# Substitutions in a minibinder for a LysR family regulator

Our target was a LysR family transcriptional regulator from Pseudomonadota.

Target sequence: MKPSLAELQTFVSIVRTGSFRAASVELEVSPPAVSLSLKQLEDRLGLKLINRSTRSMSLTEAGARLYEDLSPALSNIDHAVNNLAELRDRPAGTLRIAASRLAARLYMASLVHGFVRRYPEMKVELWADDNLTDLSEDNFDAGVRLGAIVDDRMVAIPVGPKARFVVVATPAYWHDHPVPSHPRDLLAHECVEFRFPTSRRPYQWMFRRGDEDISIEVNGSTIVNDMEVAAELVRNGLGVGYLLYDQVAEEIESGRLVMALESWLPPRAGHYLYYPSNRLVSRGFQAFKDFVREAAVE

Starting binder: DRILEALERFVNFGIPLVDAEELKGKSDEEARKLVLKNFIEALSYYGEPIMSQKRLIERYKNSEIVKEVVEKARSQ

Computed backbone of the complex, before any changes:
Amino acid sequence: MKPSLAELQTFVSIVRTGSFRAASVELEVSPPAVSLSLKQLEDRLGLKLINRSTRSMSLTEAGARLYEDLSPALSNIDHAVNNLAELRDRPAGTLRIAASRLAARLYMASLVHGFVRRYPEMKVELWADDNLTDLSEDNFDAGVRLGAIVDDRMVAIPVGPKARFVVVATPAYWHDHPVPSHPRDLLAHECVEFRFPTSRRPYQWMFRRGDEDISIEVNGSTIVNDMEVAAELVRNGLGVGYLLYDQVAEEIESGRLVMALESWLPPRAGHYLYYPSNRLVSRGFQAFKDFVREAAVE
Amino acid sequence: DRILEALERFVNFGIPLVDAEELKGKSDEEARKLVLKNFIEALSYYGEPIMSQKRLIERYKNSEIVKEVVEKARSQ
């Protein structure tokens, strides 16, 4: 019998935006749902509020009076709720973070664990995907990937250490095959080949010493599209891998995997959290940014 | 320009970004976008500086080096 708040909000949205389609977008409902809601409101009141023609819409006298009184009332409701947010000490809500699969496992899982322990009212969606192309179309607050973003409309904050790539194999593999002294020696080795998931192009093993940059297209009996699968095959003794140190740190430190070509693998730019510089940030995202910066310092 | 420098390194190393079969039936604009799409994927794994995929494609799709990559792939 009484109008619902949702029906009143629908009416105000139609008037403010000037169209049923625009109101449907604002309210995140279908255009038929907007029309039905208005009709239900008019039926409850026993009055037409909006006149429609094939080319225009206009307010009736009743509609104009209702809008004049209702618009500031709904604004006051919003202000009352929003003003309470200033009293909160604690960030709350959901953050949506997209990360490359390696970054998600190696660095973000630990960060997120620490973050939600410190901010127990926060939820974090961590989406592991190597195709991180447009944060806004997928409604992500931030992304994480290897390498710094040079787009002047993006902010980039370091996550984790500089990237340390390693060439590794089991001791048994090295016993049976001479340890390479130069990147080109890898052409004579059984290597676990990685191919990019989308393009299917072979990953080139990159080496740098001084001013020398060398790219090697390796050979082997196994091709994978996932760096974690590559690491597992290397752990099992299938051949030589080109991996991030942090994937196999325990095996290297225990001697179950042995590095080669270390002088050709200086540290490189690591992973970064990136987000648009012009975006209004929530208190939750601000807390996350500060947490990430705190973890990276010293 | 660090993006152009990275593209030049890929070309100089002989790193293939496309081949003739992939380009079969594609317009020149489609071919150039594919080159950049594959380049962007590779950059994400090599840790080179990048910008958003959409901006990178729009900024560099008409660069001479991308046109040359397409031309060379089609001549194979």
């Amino acid at each position: 019998m009484k109008p619902s708040l949702a029906e009143l909000q629908t009416f105000v949205s139609i008037v403010r935006t000037g169209s049923f389609r625009a109101a449907s977008v604002e309210l995140e409902v279908s255009p038929p749902a907007v029309s039905l809601s208005l009709k239900q409101l008019e039926d409850r009141l026993g009055l037409k509020l909006i006149n429609r023609s094939t080319r225009s819409m206009s307010l009736t006298e009743a509609g104009a009076r209702l809008y004049e009184d209702l618009s500031p009332a709904l604004s006051n409701i919003d202000h009352a709720v929003n003003n309470l947010a200033e009293l909160r000490d604690r960030p709350a809500g959901t953050l949506r973070i997209a990360a490359s699969r390696l970054a998600a496992r190696l660095y973000m899982a630990s960060l997120v664990h620490g973050f939600v322990r410190r901010y127990p009212e926060m939820k974090v969606e961590l989406w592991a995907d190597d195709n991180l192309t447009d944060l806004s179309e997928d409604n992500f607050d931030a992304g994480v990937r290897l390498g710094a973003i040079v787009d002047d409309r993006m902010v980039a904050i370091p996550v984790g250490p500089k990237a340390r790539f390693v060439v590794v194999a089991t001791p048994a593999y090295w016993h049976d095959h001479p340890v390479p002294s130069h990147p080109r020696d890898l052409l004579a080795h059984e290597c676990v080949e990685f191919r990019f998931p989308t393009s299917r192009r072979p990953y080139q093993w990159m080496f740098r010493r001084g001013d020398e940059d060398i790219s090697i297209e390796v050979n082997g009996s196994t091709i994978v599209n996932d760096m974690e699968v590559a690491a597992e095959l290397v752990r099992n003794g299938l051949g030589v891998g080109y991996l991030l140190y942090d994937q196999v740190a325990e095996e290297i430190e225990s001697g179950r995997l042995v590095m080669a070509l270390e002088s050709w693998l200086p540290p490189r730019a690591g992973h970064y959290l990136y987000y648009p510089s012009n975006r209004l940030v929530s208190r939750g995202f601000q807390a996350f940014k500060d947490f990430v910066r705190e973890a990276a310092v010293e | 320009d660090r993006i152009l420098e990275a593209l030049e390194r890929f070309v100089n190393f002989g790193i293939p970004l496309v081949d003739a079969e992939e380009l079969k039936g594609k317009s020149d604009e489609e071919a150039r976008k594919l080159v950049l799409k594959n380049f962007i994927e590779a950059l994400s794994y090599y840790g080179e500086p990048i910008m958003s995929q959409k901006r990178l494609i729009e900024r560099y799709k008409n660069s001479e080096i991308v046109k040359e990559v397409v031309e060379k792939a089609r001549s194979q």

Every structure and binding effect here was computed, and none was measured.

## The target's loops at Asp151 and Thr198

We began with M51K, in a binder loop where Met51 rested against the target's Asp151. This substitution likely disfavored complex formation, so the starting design remained the parent. The variant had no reliable pose to inspect. Lysine might seem a natural partner for aspartate, but methionine's uncharged packing may have mattered more.

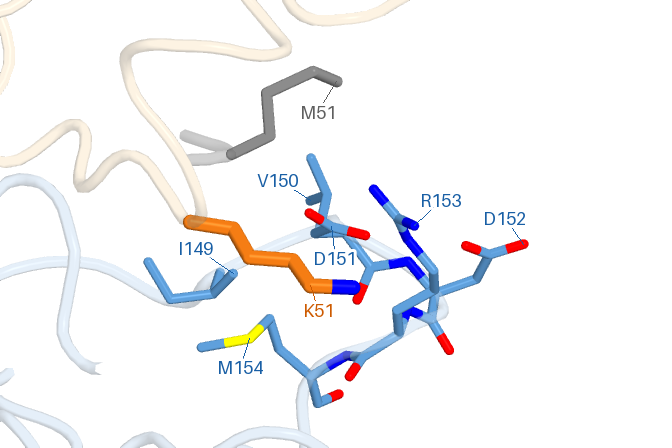
M51K laid onto the parent's pose near target Asp151 and Arg153, with the old side chain gray, the new one orange and target residues blue. Each close-up shows one of several predicted models, with close polar atoms joined by dashes; the discussion ignores those that don't recur across predictions.

Round two was E41D, in the binder's second helix. Glu41 lay against target Phe196 and Thr198, and hydrogen-bonded to both the backbone and side chains of Thr198 and Ser199. In silico, affinity declined relative to the parent, and no dependable pose emerged. Aspartate keeps the charge but is one carbon shorter, so it probably could not reach as well.

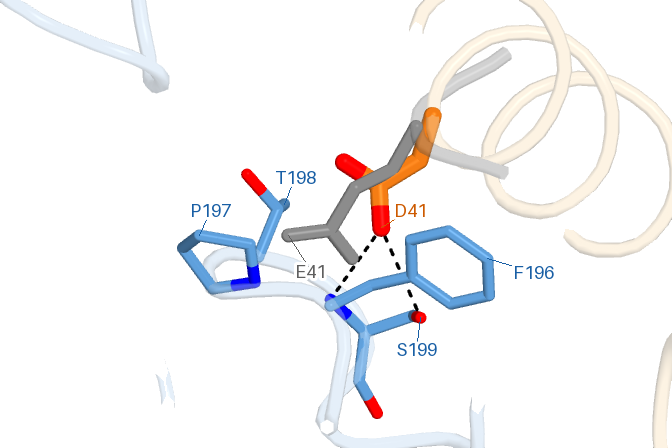
E41D beside target Phe196, Pro197, Thr198 and Ser199.

Next, E41K replaced that same hydrogen-bonding glutamate with a long, positive side chain. Predicted engagement of the target waned, again without a trustworthy pose. Lysine has the length, but its amine cannot accept hydrogen bonds. Together, these rounds suggested that the site needed both reach and an acceptor.

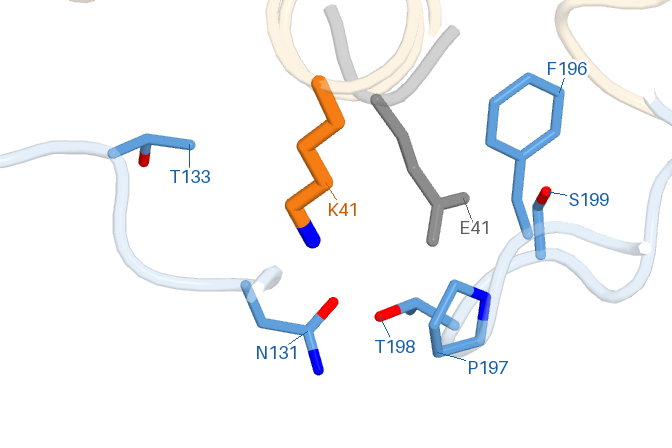
E41K near target Asn131, Thr133, Phe196, Thr198 and Ser199.

## The binder's loops and the start of its third helix

In round four, I15V trimmed a binder loop residue that leaned on target Gln204. What happened to predicted binding was that it stayed put, and we kept the parent. Valine still met Gln204, while binder Pro16 picked up target Pro202. The extra carbon of isoleucine seemed dispensable.

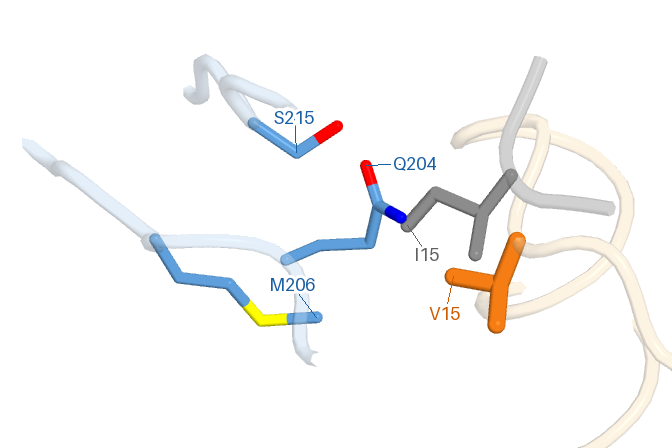
I15V with target Gln204, Met206 and Ser215.

Then came Q53P, early in the binder's third helix, where Gln53 had no lasting contact with the target. Introducing it gave an improvement in predicted binding, and this variant became the parent. Pro53 settled against target Leu132, and binder Arg2 and Ile3 now reached target Val150. Proline often suits the first turn of a helix, so it may have steadied the backbone while offering a nonpolar surface.

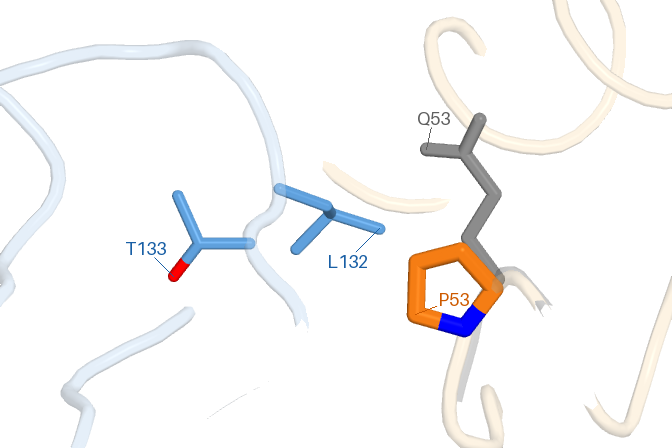
Q53P next to target Leu132 and Thr133.

Round six was I50S. In its loop, binder Ile50 touched target Leu132 and Arg145, and its backbone hydrogen-bonded to the backbone of Ala148 and Val150. The variant was predicted to bind more strongly than the parent, so Ser50 joined Pro53 in the new parent. Serine gave up the side-chain packing but kept the backbone bonds. Perhaps a smaller residue let the loop sit more comfortably, though the contacts alone did not explain the gain.

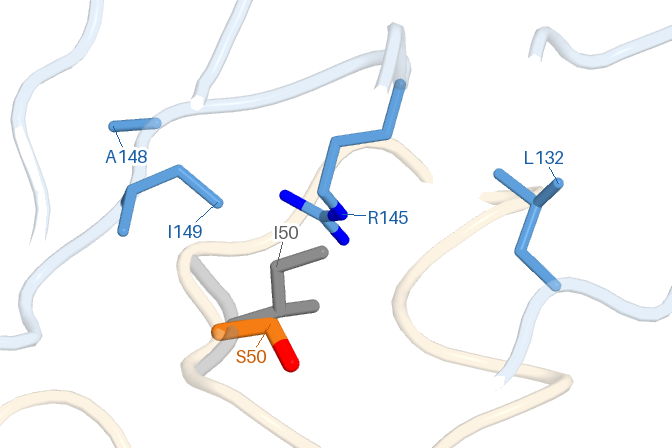
I50S among target Leu132, Arg145, Ala148 and Ile149.

Two residues along, S52P replaced a binder serine that only grazed target Asp134 and Asp151. This likely left complex formation essentially unaffected, and it was not carried forward. Pro52 nestled against target Asp151 and Met154, but binder Arg55 lost its packing on Asp151 and its salt bridge to Asp152. The gains and losses may have cancelled.

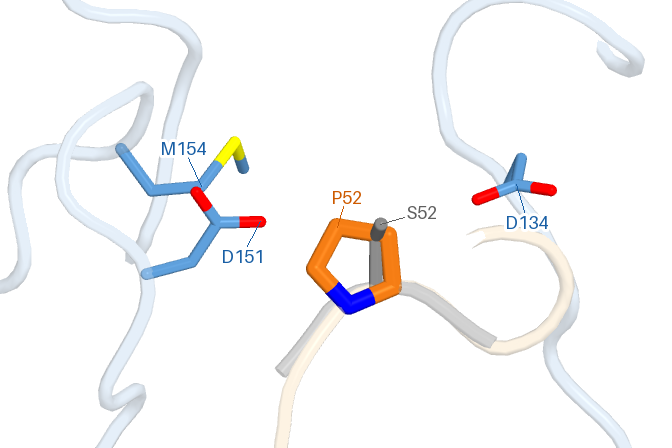
S52P with target Asp134, Asp151 and Met154.

Round eight, G47F, put an aromatic ring just after the binder's second helix, where Gly47 had brushed target Leu146 and Gly147. Computed affinity fell far below the parent's, and the variant had no convincing pose. There may have been no room for a ring, or the turn may have needed backbone angles that glycine adopts most easily.

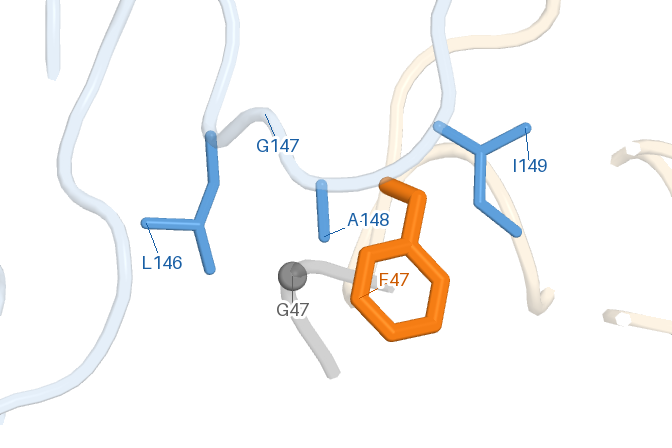
G47F beside target Leu146, Gly147, Ala148 and Ile149.

## The target's aromatic patch and charged side chains

With Y46E we moved to the end of the binder's second helix. Tyr46 packed against target Phe196, Tyr203 and Met206, hydrogen-bonded to the backbone of Gln204, and used its own backbone to bond with Arg268. Modelled engagement of the target waned sharply. The pose shifted, and Glu46 made only backbone bonds, to target Gly147 and Ala148. New backbone bonds elsewhere evidently did not compensate, probably because a charged carboxylate is a poor replacement for a ring on a largely nonpolar patch.

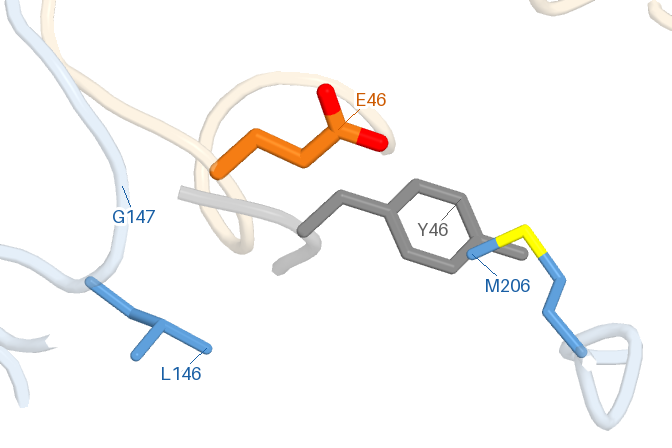
Y46E with target Leu146, Gly147 and Met206, the parent laid onto the new pose.

Round ten, D19Q, removed the charge from a binder loop residue that lay against target Arg201 and formed a salt bridge with it. Predicted binding held about level, and the parent stayed. Gln19 kept the packing and made a hydrogen bond to Arg201, so a neutral polar partner appeared sufficient.

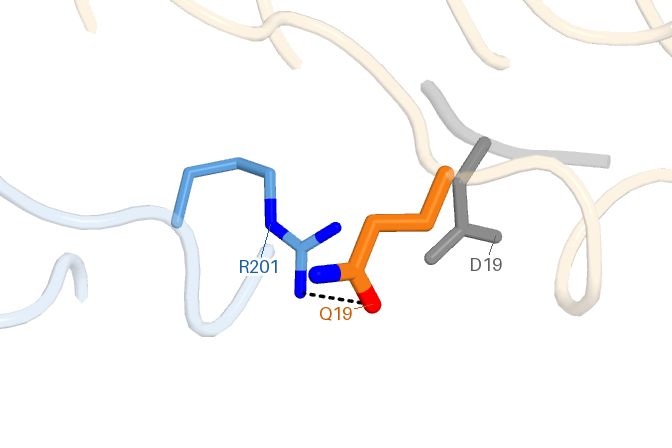
D19Q facing target Arg201.

We then returned to E41D, now in the parent carrying Ser50 and Pro53. Binder Glu41 still touched target Phe196 and hydrogen-bonded to Thr198 and Ser199. The substitution brought a decline in predicted binding. This time there was a pose to read: Asp41 scarcely reached Thr198, and those hydrogen bonds were gone. Binder Gly14 and Leu17 gained backbone bonds to the target, but the result again pointed to glutamate's length.

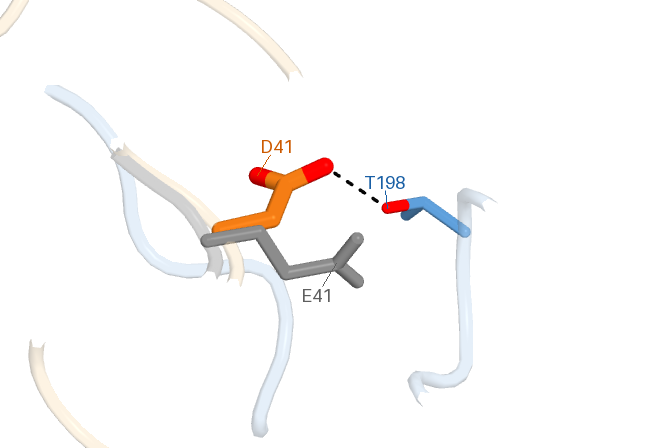
E41D near target Thr198, the parent laid onto the new pose.

Round twelve was R55M, in the binder's third helix. Arg55 formed salt bridges with target Asp151 and Asp152, but also pressed against the like-charged Arg153. The variant was expected to bind about as strongly as the parent, and was set aside. Met55 lay against target Glu68 and Asp151, while binder Met51 lost its contact with Asp151. Relief from repulsion may have offset the missing salt bridges.

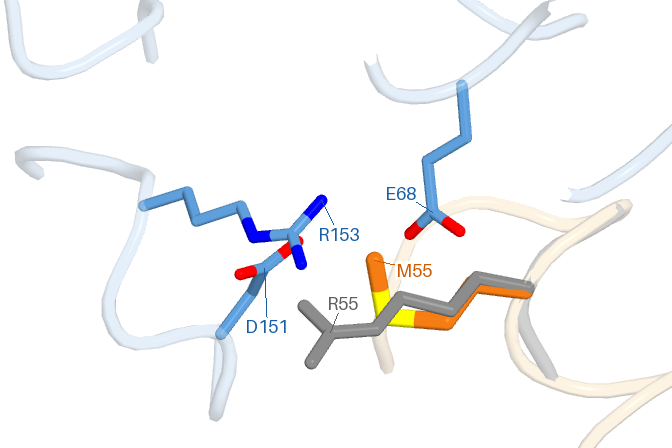
R55M with target Glu68, Asp151 and Arg153, the parent laid onto the new pose.

## From the target's Val150 to its Arg201

Next, P49S changed the binder loop proline that sat against target Val150. This likely disfavored complex formation, and by a wide margin. Ser49 touched target Arg145 and Tyr274 and hydrogen-bonded to the backbone of Leu146, Ala148 and Val150. Meanwhile, binder Leu43 lost its bond to target Arg145, and Tyr45 its bond to Asp130. Proline's rigidity may have held the loop in register, something the new contacts could not replace.

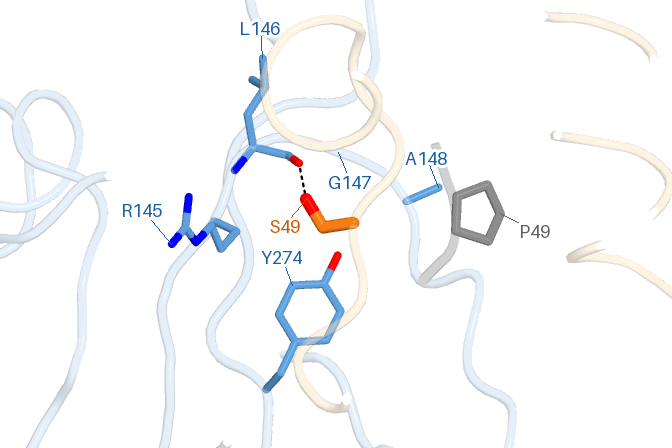
P49S with target Arg145, Leu146, Ala148 and Tyr274, the parent laid onto the new pose.

Round fourteen, Y45R, took us back to the binder's second helix. Tyr45 hydrogen-bonded to target Asp130 and fitted among Phe194, Phe196, Pro197 and Tyr203. In silico, affinity dropped below the parent's. Arg45 made a salt bridge with Asp130 and still met the aromatic residues, but no longer touched Pro197. The pocket probably suited a flat, neutral ring better than a flexible, charged chain.

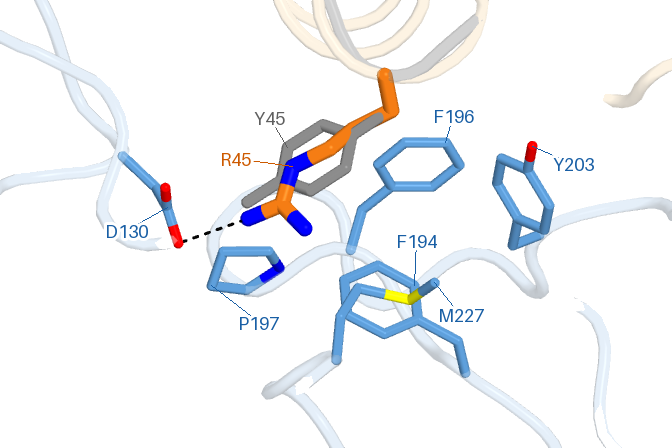
Y45R among target Asp130, Phe194, Phe196, Pro197 and Tyr203.

K54E reversed a charge in the binder's third helix, where Lys54 had a salt bridge to target Glu137 and a backbone hydrogen bond to Asp134. Predicted engagement persisted largely unchanged, and we retained the parent. Glu54 lost both interactions and sat near the like-charged Asp134, while binder Pro53 lost contact with target Thr133. These contacts did not explain the tolerance, although water can screen charges at the edge of an interface.

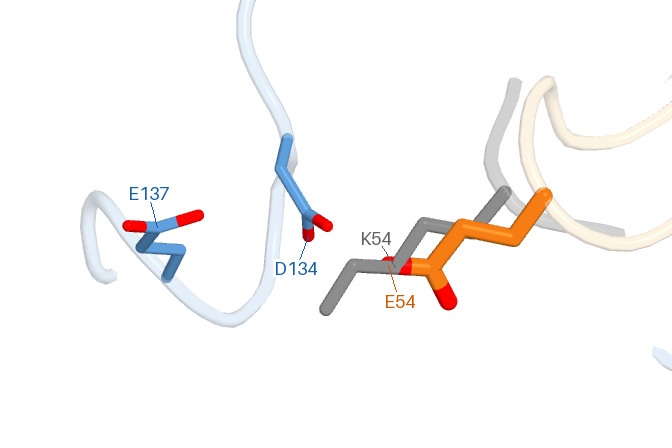
K54E near target Asp134 and Glu137.

Round sixteen was N38A, in the binder's second helix, where Asn38 rested on target Ser199. What happened to predicted binding was that it went down steeply. Ala38 hardly met Ser199, and farther away, binder Leu43 and Glu48 lost their backbone bonds to target Arg145. Despite new contacts from binder Phe13 and Pro16, the asparagine may have been needed to seat the helix, a larger role than its modest contact suggested.

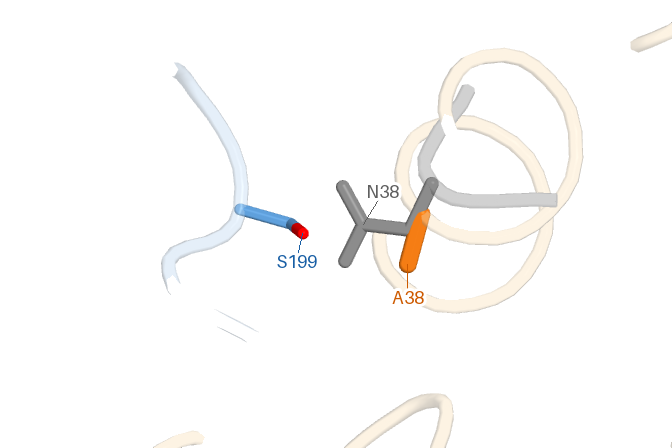
N38A beside target Ser199.

Then we tried P16L, in the binder loop where Pro16 touched target Arg201. Introducing leucine gave an improvement in predicted binding, and the substitution was kept. Leu16 itself made no persistent contact with the target. Instead, binder Leu17 came to rest on target Arg201, and Phe10 on Met206. The benefit was plausibly indirect, with a less constrained loop letting nearby residues settle.

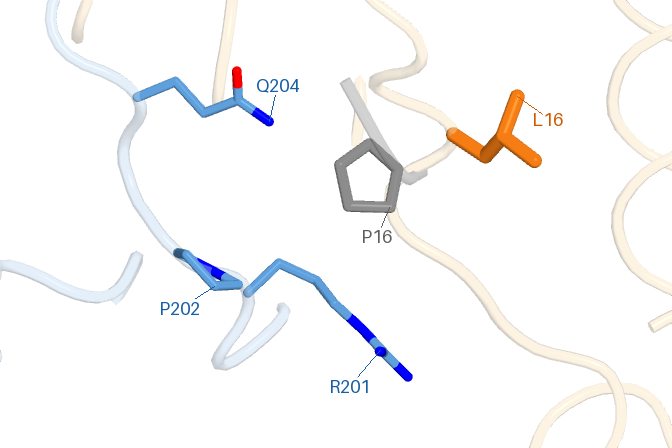
P16L near target Arg201, Pro202 and Gln204.

## The interface as a whole

The best design combined Q53P, I50S and P16L, and its predicted binding was far better than that of the starting design, with a confidently modelled interface.

Final binder: DRILEALERFVNFGILLVDAEELKGKSDEEARKLVLKNFIEALSYYGEPSMSPKRLIERYKNSEIVKEVVEKARSQ

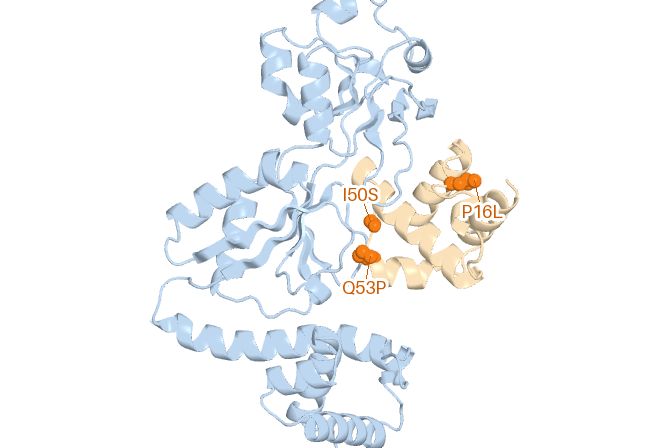
The final complex, with the target pale blue, the binder pale orange and the side chains that differ from the start as orange spheres.

So what did this target want? Above all, the predictions favored keeping the binder's second helix against the target's aromatic patch and the adjoining loop. That meant tyrosine rings at binder positions 45 and 46, a glutamate at 41 long enough to bond with target Thr198 and Ser199, and asparagine at 38. They also favored glycine at 47, proline at 49 and methionine at 51, around a serine at 50 whose backbone paired with target Ala148 and Val150. Proline suited position 53, whereas leucine did better than proline at 16.

Binder positions 15, 19, 52, 54 and 55 each tolerated the substitution tried, and the salt bridges at 19, 54 and 55 each appeared dispensable. What the predictions argued against was charge in place of either tyrosine or Met51, shortening residue 38 or 41, reversing the charge at 41, bulk at 47, and loosening the loop at 49.